Side-chain swaps in a minibinder against acetone carboxylase subunit gamma

A surface rich in charged and polar groups poses a chemical problem for a binder: those groups are already well served by water, and burying them costs energy unless they find new partners. The target here, the gamma subunit of a bacterial acetone carboxylase, has many acidic residues interspersed with aromatic and aliphatic ones. Every structure and outcome described below was computed, and none was measured.

Target sequence: MNIPGEDRTQCDVCSSLSESEYGYSKYGWPDHDVDLPDAAGSLVMVKDLKPLSERKLQLWRCPGCGAWFLYTTDYEYLTNGTEDEQFLTRLSEEEAAEYLNRPEAP

Starting sequence of the 87-residue helical minibinder: SREEAVEIAYAIFAAVYAKLGLEIDLSPEELVEALGSREFQERFAEKVRDNRELLYELARAALRFVEDEHLRRMMMNFIDNVAERLQ

A model of the two together, with the target as the first chain:
């Protein structure tokens, strides 16, 4: 039985995710691209805190153990494309509760 | 076409300006160039500071009506930058 907040080494889904994960891409420089670990793709978005923004702020949850994560993105507009960053951060239950209780933006 | 998308973007901004009691003093082409200008972003942030719903109205209209992907992304980048200045 998976209980939220337990040792991450016990979860088949999120044990490969560290406390902080980082993704990066830049148009024209593919050799420097860094993807988030594949396990990030198994997380489920529970709440979209900025639905009218391409700088994302989203609360995600592990379906295996219920651990909470914050997914944020940033980007810079370049002449020929974009430079994009992704941040995935494991949250404490208290931090997740704050986001869950936050009013949804328009 | 890109020319049609630029005219749609201009119309969206004109509608927002009209709700502020203002007229755009830029041509459609100048408006597109201004989207990336820090000075224009700052001035626009001040225009909508007390009426942030207009910024969201701009975002919804860009997403719904601007079919040219490049121009739509430029507009959303502008909107995101303005939103950060309002925080």
């Amino acid at each position: 039985m998976n209980i939220p907040g337990e040792d991450r080494t016990q979860c088949d889904v999120c044990s490969s995710l560290s406390e902080s994960e980082y993704g990066y891409s830049k148009y024209g420089w593919p050799d420097h691209d860094v993807d988030l670990p594949d396990a990030a793709g198994s997380l489920v978005m529970v709440k979209d805190l900025k639905p009218l923004s391409e700088r994302k702020l989203q609360l995600w949850r592990c379906p295996g153990c219920g651990a909470w994560f914050l997914y944020t993105t940033d980007y810079e507009y370049l002449t020929n494309g974009t430079e994009d960053e992704q941040f995935l951060t494991r949250l404490s239950e208290e931090e997740a509760a704050e986001y869950l209780n936050r009013p949804e933006a328009p | 076409s890109r020319e049609e998308a630029v005219e749609i973007a201009y119309a969206i901004f004109a509608a927002v300006y009209a709700k502020l009691g203002l007229e755009i003093d830029l041509s459609p082409e100048e408006l597109v160039e201004a989207l990336g200008s820090r000075e224009f972003q700052e001035r626009f942030a001040e225009k909508v500071r007390d009426n942030r719903e207009l910024l969201y109205e701009l975002a919804r209209a860009a997403l719904r009506f601007v079919e040219d992907e490049h121009l739509r992304r430029m507009m959303m980048n502008f909107i995101d930058n303005v939103a950060e200045r309002l925080q």

Each mutant was made from, and compared with, the working design, meaning the best sequence up to that point. All swaps were in the binder. The starting sequence had no reliably predicted position on the target.

(1) His70Tyr and Met76Gln, both in the binder's fifth helix, were together computed to be unfavorable. The pair exchanged an imidazole for a larger phenol and a hydrophobic side chain for a polar amide. Neither sequence docked reliably, so no contact could account for the decline.

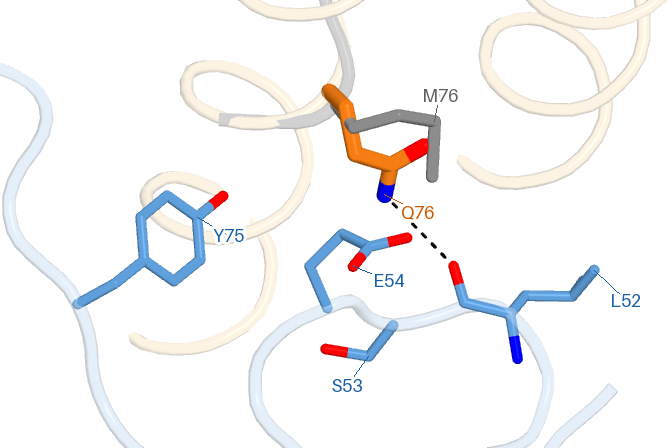
Met76Gln near target Leu52, Ser53, Glu54 and Tyr75, with the old side chain gray, the new one orange and target residues blue, as in all close-ups. In every panel, a dashed line is a polar contact in that particular model; some don't hold up in repeat predictions, and the text doesn't count them.

(2) With Met76Phe and Glu84Gln, predicted binding was weaker. A rigid ring replaced the flexible methionine, and the same helix lost a negative charge. The binder's placement remained uncertain, and the two effects could not be separated.

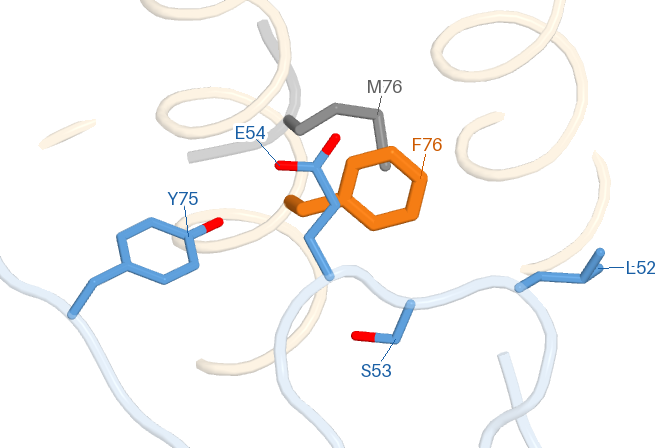
Met76Phe with target Leu52, Ser53, Glu54 and Tyr75.

(3) Met76Tyr combined with Glu84Asp was predicted to be deleterious. Position 84 kept its charge on a shorter side chain, while position 76 again became aromatic. No dependable interface emerged to explain the result.

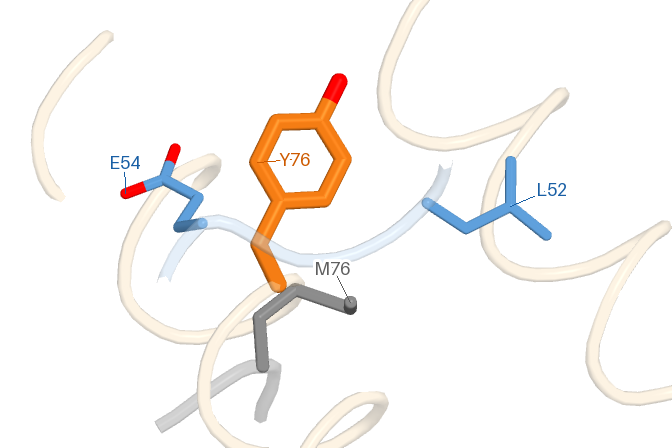
Met76Tyr beside target Leu52 and Glu54.

(4) His70Met and Glu84Lys were computed to be unfavorable as a pair. One removed a hydrogen-bonding ring and the other reversed a charge. Extra positive charge might seem suited to an acidic target, but this mutant found no settled position on it.

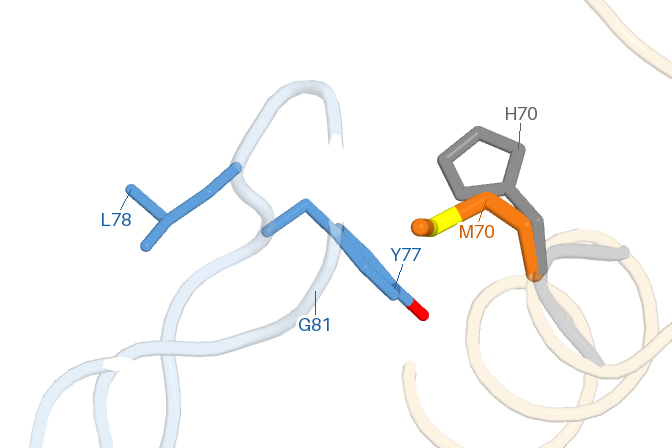
His70Met with target Tyr77, Leu78 and Gly81, the old binder superposed on the new pose.

(5) Glu53Gln in the fourth helix, together with Asp80His in the fifth, weakened predicted binding. Removing these two carboxylates left the docking unresolved, and the cause of the loss unknown.

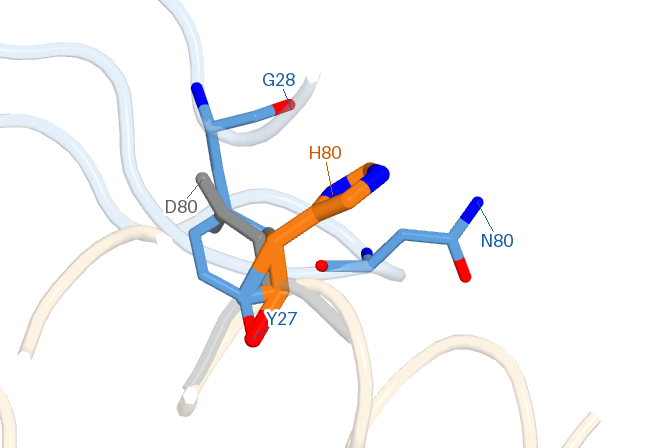
Asp80His with target Tyr27, Gly28 and Asn80, the old binder superposed on the new pose.

(6) Arg73Tyr alone was predicted to be deleterious. It traded a long cationic side chain in the fifth helix for an aromatic one, without yielding any trustworthy contacts.

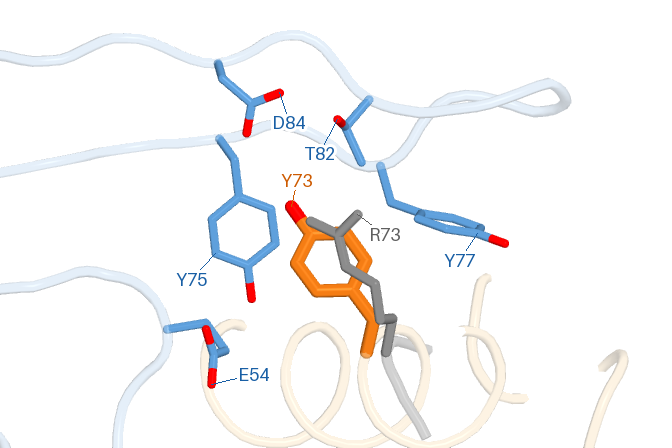
Arg73Tyr among target Glu54, Tyr75, Tyr77, Thr82 and Asp84.

(7) Tyr56His was predicted to be neutral. The fourth helix retained an aromatic ring, though a smaller and more polar one. With the binder still unplaced, this said little about what the position would need in a complex, and the swap was not kept.

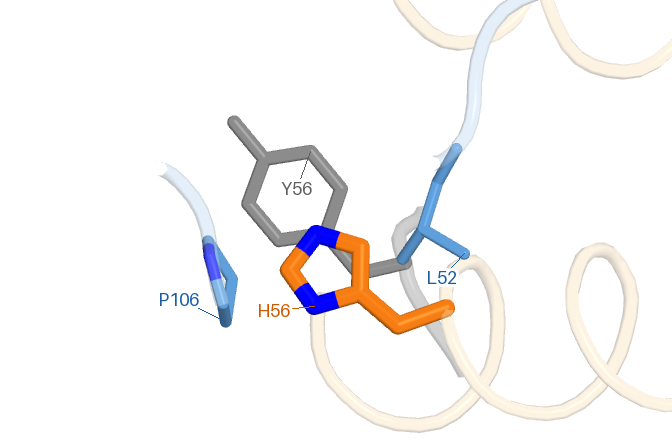
Tyr56His next to target Leu52 and Pro106.

(8) For His70Glu with Asn77Ser, predicted binding was weaker. The fifth helix gained an acid and had a polar side chain shortened, but no credible pose was available to interpret either change. The starting sequence remained the working design.

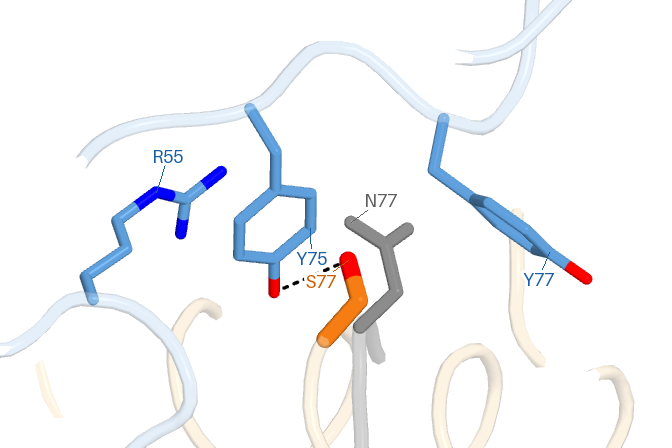
Asn77Ser with target Arg55, Tyr75 and Tyr77.

(9) Asp80Tyr was computed to be unfavorable. A bulky ring in place of the short acid did not settle the binder, so the decline had no structural explanation.

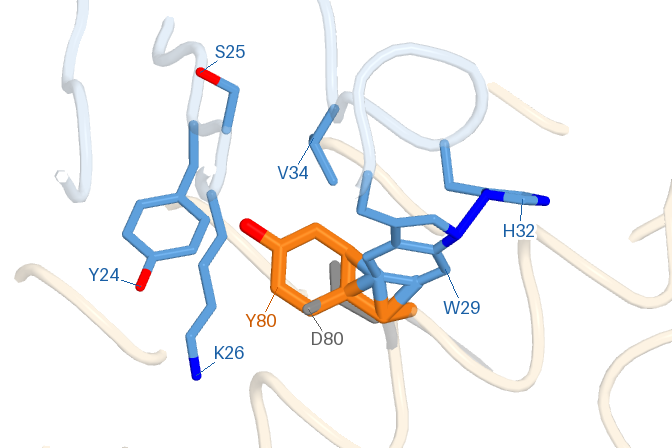
Asp80Tyr with target Tyr24, Ser25, Lys26, Trp29, His32 and Val34, the old binder superposed on the new pose.

(10) Asn77Tyr made predicted binding much stronger, and the binder now took up a well-defined position. Its new Tyr77 lay against the target strand formed by Tyr75, Glu76 and Tyr77, making a hydrogen bond to Glu76 and a backbone hydrogen bond to Tyr75. Tyrosine probably suited this strand because it offered both a broad ring for the aromatic residues and a hydroxyl for the acid between them, whereas asparagine had little nonpolar surface to bury. Because the swap was made alone, the gain could be assigned to it. This mutant became the working design.

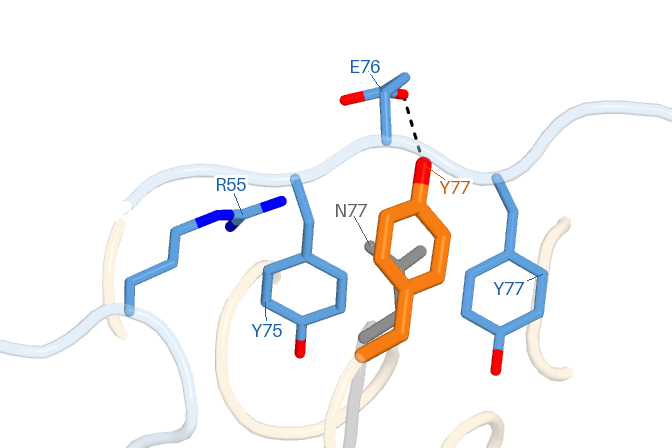
Asn77Tyr with target Arg55, Tyr75, Glu76 and Tyr77.

(11) Tyr56Val and Asn81Trp were jointly predicted to be strongly deleterious. Binder Tyr56 had rested against target Leu52 and Pro106, whereas the smaller valine reached only Leu52. Binder Asn81 had hydrogen-bonded to target Arg55, whereas tryptophan merely grazed target Tyr75. The binder also shifted. Its Arg52 and Glu53 moved against target Leu52, and its Arg60 left that leucine for a hydrogen bond to the backbone of target Pro51. Meanwhile, binder Met74 lost contact with target Tyr77, and binder Tyr77 lost its backbone bond to target Tyr75. The new loop contacts apparently did not compensate for a looser hold on the strand, although neither swap could be singled out.

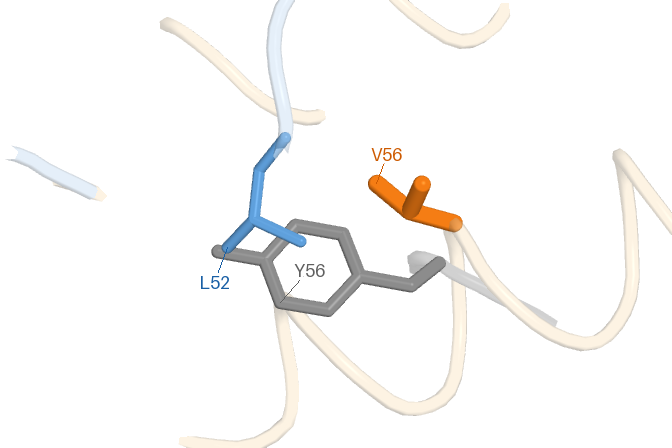
Tyr56Val beside target Leu52, the old binder superposed on the new pose.

(12) With Arg73Glu and Asp80Met, predicted binding was much weaker, and the defined pose disappeared. Binder Arg73 had only brushed target Tyr77, Thr82 and Asp84. Binder Asp80 had been far more engaged, hydrogen-bonding to target Ser53, Tyr75 and the backbone of Glu54 while nestling against Ser53, Arg55 and Tyr75. Methionine could not be expected to reproduce that polar network, but a new acid near target Asp84 may also have contributed.

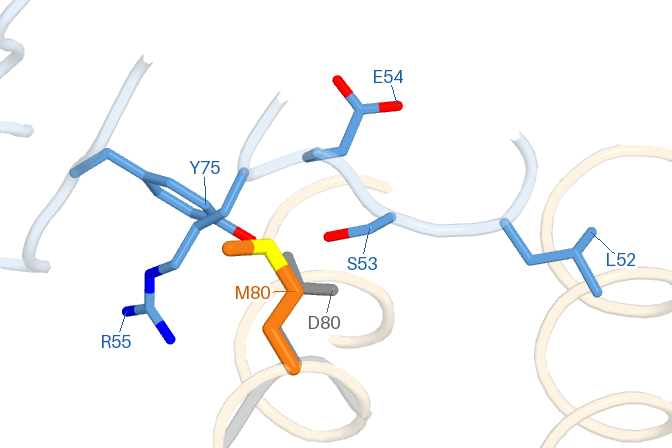
Asp80Met with target Leu52, Ser53, Glu54, Arg55 and Tyr75, the mutant superposed on the earlier design's pose.

(13) Asp80Lys was computed to be highly unfavorable, and by itself it abolished reliable docking. The aspartate had sat among the target's Ser53 and Tyr75 hydroxyls and Glu54 backbone, close to cationic Arg55. Lysine is longer, positively charged and unable to accept hydrogen bonds through its side chain. The site therefore appeared to call for a compact anionic acceptor.

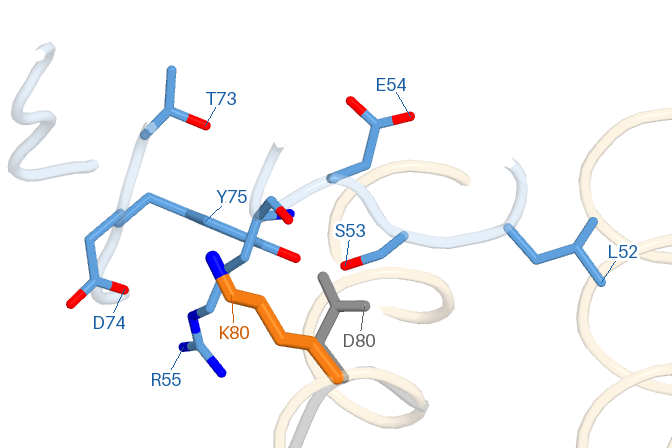
Asp80Lys with target Leu52, Ser53, Glu54, Arg55, Thr73, Asp74 and Tyr75, the mutant superposed on the earlier design's pose.

(14) Arg73Ile with Met74Leu was predicted to be beneficial. Binder position 73 stayed peripheral, exchanging light contact with target Tyr77, Thr82 and Asp84 for light contact with Tyr75 and Thr82. Leucine at position 74 leaned on target Tyr77, as methionine had. Less flexible hydrophobic side chains may have fitted the aromatic patch at a lower entropic cost, but the contacts changed too little to explain the gain or apportion it. Both swaps entered the working design.

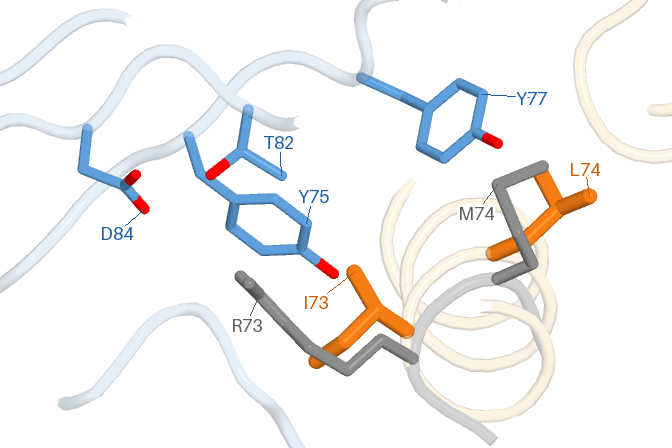
Arg73Ile and Met74Leu with target Tyr75, Tyr77, Thr82 and Asp84.

(15) Glu84Phe greatly weakened predicted binding. The glutamate had formed a salt bridge with target Arg55, while phenylalanine lay against target Ser53 in a shifted complex. Binder Tyr56 lost target Pro106, and binder Met76 lost its backbone hydrogen bond to target Tyr75. Binder Arg60 stopped packing on target Leu52, instead bonding to its backbone and pairing with target Glu54, and binder Glu53 moved against Leu52. The original salt bridge had probably helped hold the helix in register, a role the new ion pair did not fill.

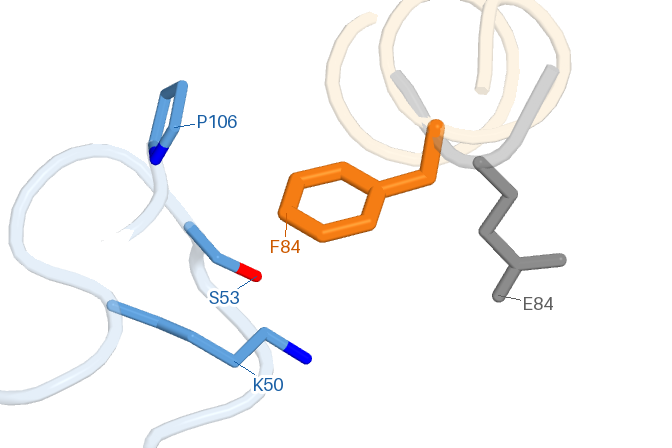
Glu84Phe with target Lys50, Ser53 and Pro106, the old binder superposed on the new pose.

(16) His70Glu together with Tyr77Ser was predicted to be severely deleterious, leaving no dependable pose. Binder His70 had both touched and hydrogen-bonded to target Tyr77, and binder Tyr77 had spanned the target strand from Tyr75 to Tyr77. Serine retained a hydroxyl but lacked the ring and its reach. The result was consistent with the anchoring role suggested by mutant 10, though the histidine was lost at the same time.

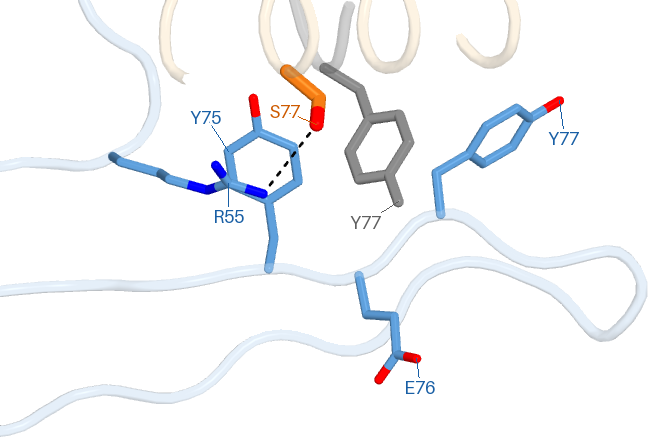
Tyr77Ser with target Arg55, Tyr75, Glu76 and Tyr77.

(17) Leu74Asn was computed to be unfavorable. Asparagine preserved the contact with target Tyr77 and added a hydrogen bond to the backbone of target Leu78. However, the binder shifted, with the same gains and losses elsewhere as in mutant 15, including the lost contacts to target Pro106 and Tyr75. A nonpolar neighbor seemed to suit target Tyr77 better, and the additional hydrogen bond did not offset the rearrangement.

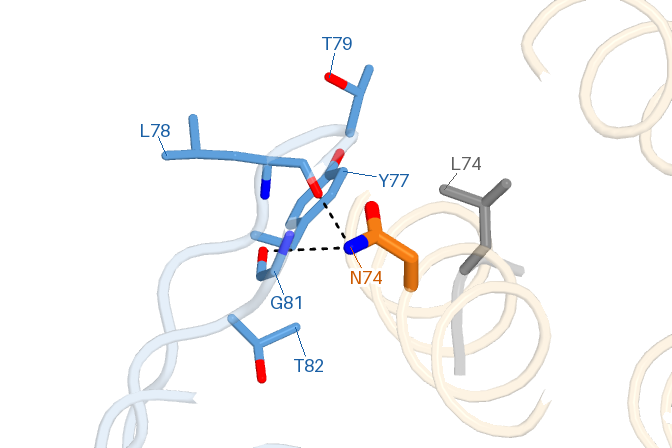
Leu74Asn with target Tyr77, Leu78, Thr79, Gly81 and Thr82.

(18) With Ala15Pro and His70Arg, predicted binding was stronger. Binder position 15, in the first helix, had no persistent target contact before or after. Arginine at position 70 maintained histidine's packing and hydrogen bond with target Tyr77. It also reached the adjoining turn, lying against target Asn80 and Gly81 and bonding to the backbone of Leu78, Thr79 and Gly81. A long side chain ending in several hydrogen-bond donors is well suited to exposed backbone carbonyls, which made arginine the likelier source of the gain. The swaps were not tested separately, however, and proline usually disturbs helices. Both were carried into the working design.

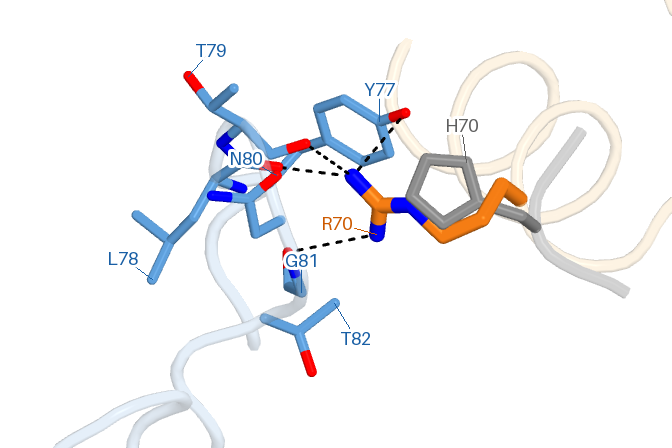
His70Arg with target Tyr77, Leu78, Thr79, Asn80, Gly81 and Thr82.

(19) Arg70Tyr and Asp80Ser were computed to be strongly unfavorable, and the binder no longer docked reliably. Tyrosine could offer the target turn only one hydroxyl in place of arginine's guanidinium group. Serine lacked the charge and reach with which binder Asp80 had engaged target Ser53, Glu54 and Tyr75. Two polar networks were thus disturbed at once, and either loss might have sufficed.

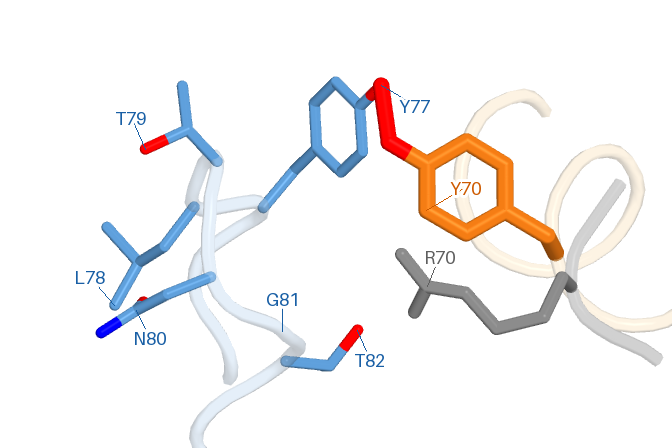
Arg70Tyr with target Tyr77, Leu78, Thr79, Asn80, Gly81 and Thr82.

The best design overall was mutant 18, which carried Ala15Pro, His70Arg, Arg73Ile, Met74Leu and Asn77Tyr. Its interface was modelled with confidence, and its predicted binding was much stronger than that of the starting sequence.

Final sequence: SREEAVEIAYAIFAPVYAKLGLEIDLSPEELVEALGSREFQERFAEKVRDNRELLYELARAALRFVEDERLRILMMYFIDNVAERLQ

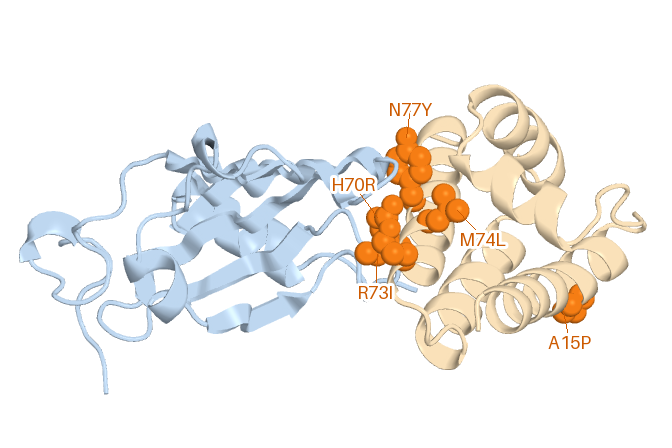
The whole final complex, with the target pale blue, the binder pale orange and side chains that differ from the start shown as orange spheres.

Taken together, the predictions favored a helix laid against the target's Tyr75 to Tyr77 strand and secured by polar contacts on either side. At its center they favored tyrosine at binder position 77, combining ring packing with a hydrogen bond to target Glu76. Hydrophobic residues at positions 73 and 74, here isoleucine and leucine, both lay against target Tyr77 in the final model. Binder Met76 rested on target Ser53 and Glu54, though it was varied only in paired swaps before a pose existed.

On one side, the predictions favored a long hydrogen-bond donor, arginine, at binder position 70 for the backbone of the target's Leu78 to Gly81 turn. On the other, they favored a short acid at position 80 for target Ser53, Glu54 and Tyr75, and glutamate at position 84 to pair with target Arg55, despite the nearby negative charge of target Asp74. Binder Asn81 added a hydrogen bond to the same arginine. In the fourth helix, Tyr56, Ala59, Arg60 and Leu63 covered target Leu52, with the tyrosine also reaching Pro106.

The clearest things to avoid, judging from single swaps in the docked binder, were a positive charge at position 80, an aromatic ring replacing the acid at 84 and a polar amide at 74. Paired swaps argued more tentatively against shrinking 56 or 77, enlarging 81, or putting an acid at 70 or 73. The predictions favored preserving the whole arrangement, since new contacts did not compensate in any mutant that displaced the binder.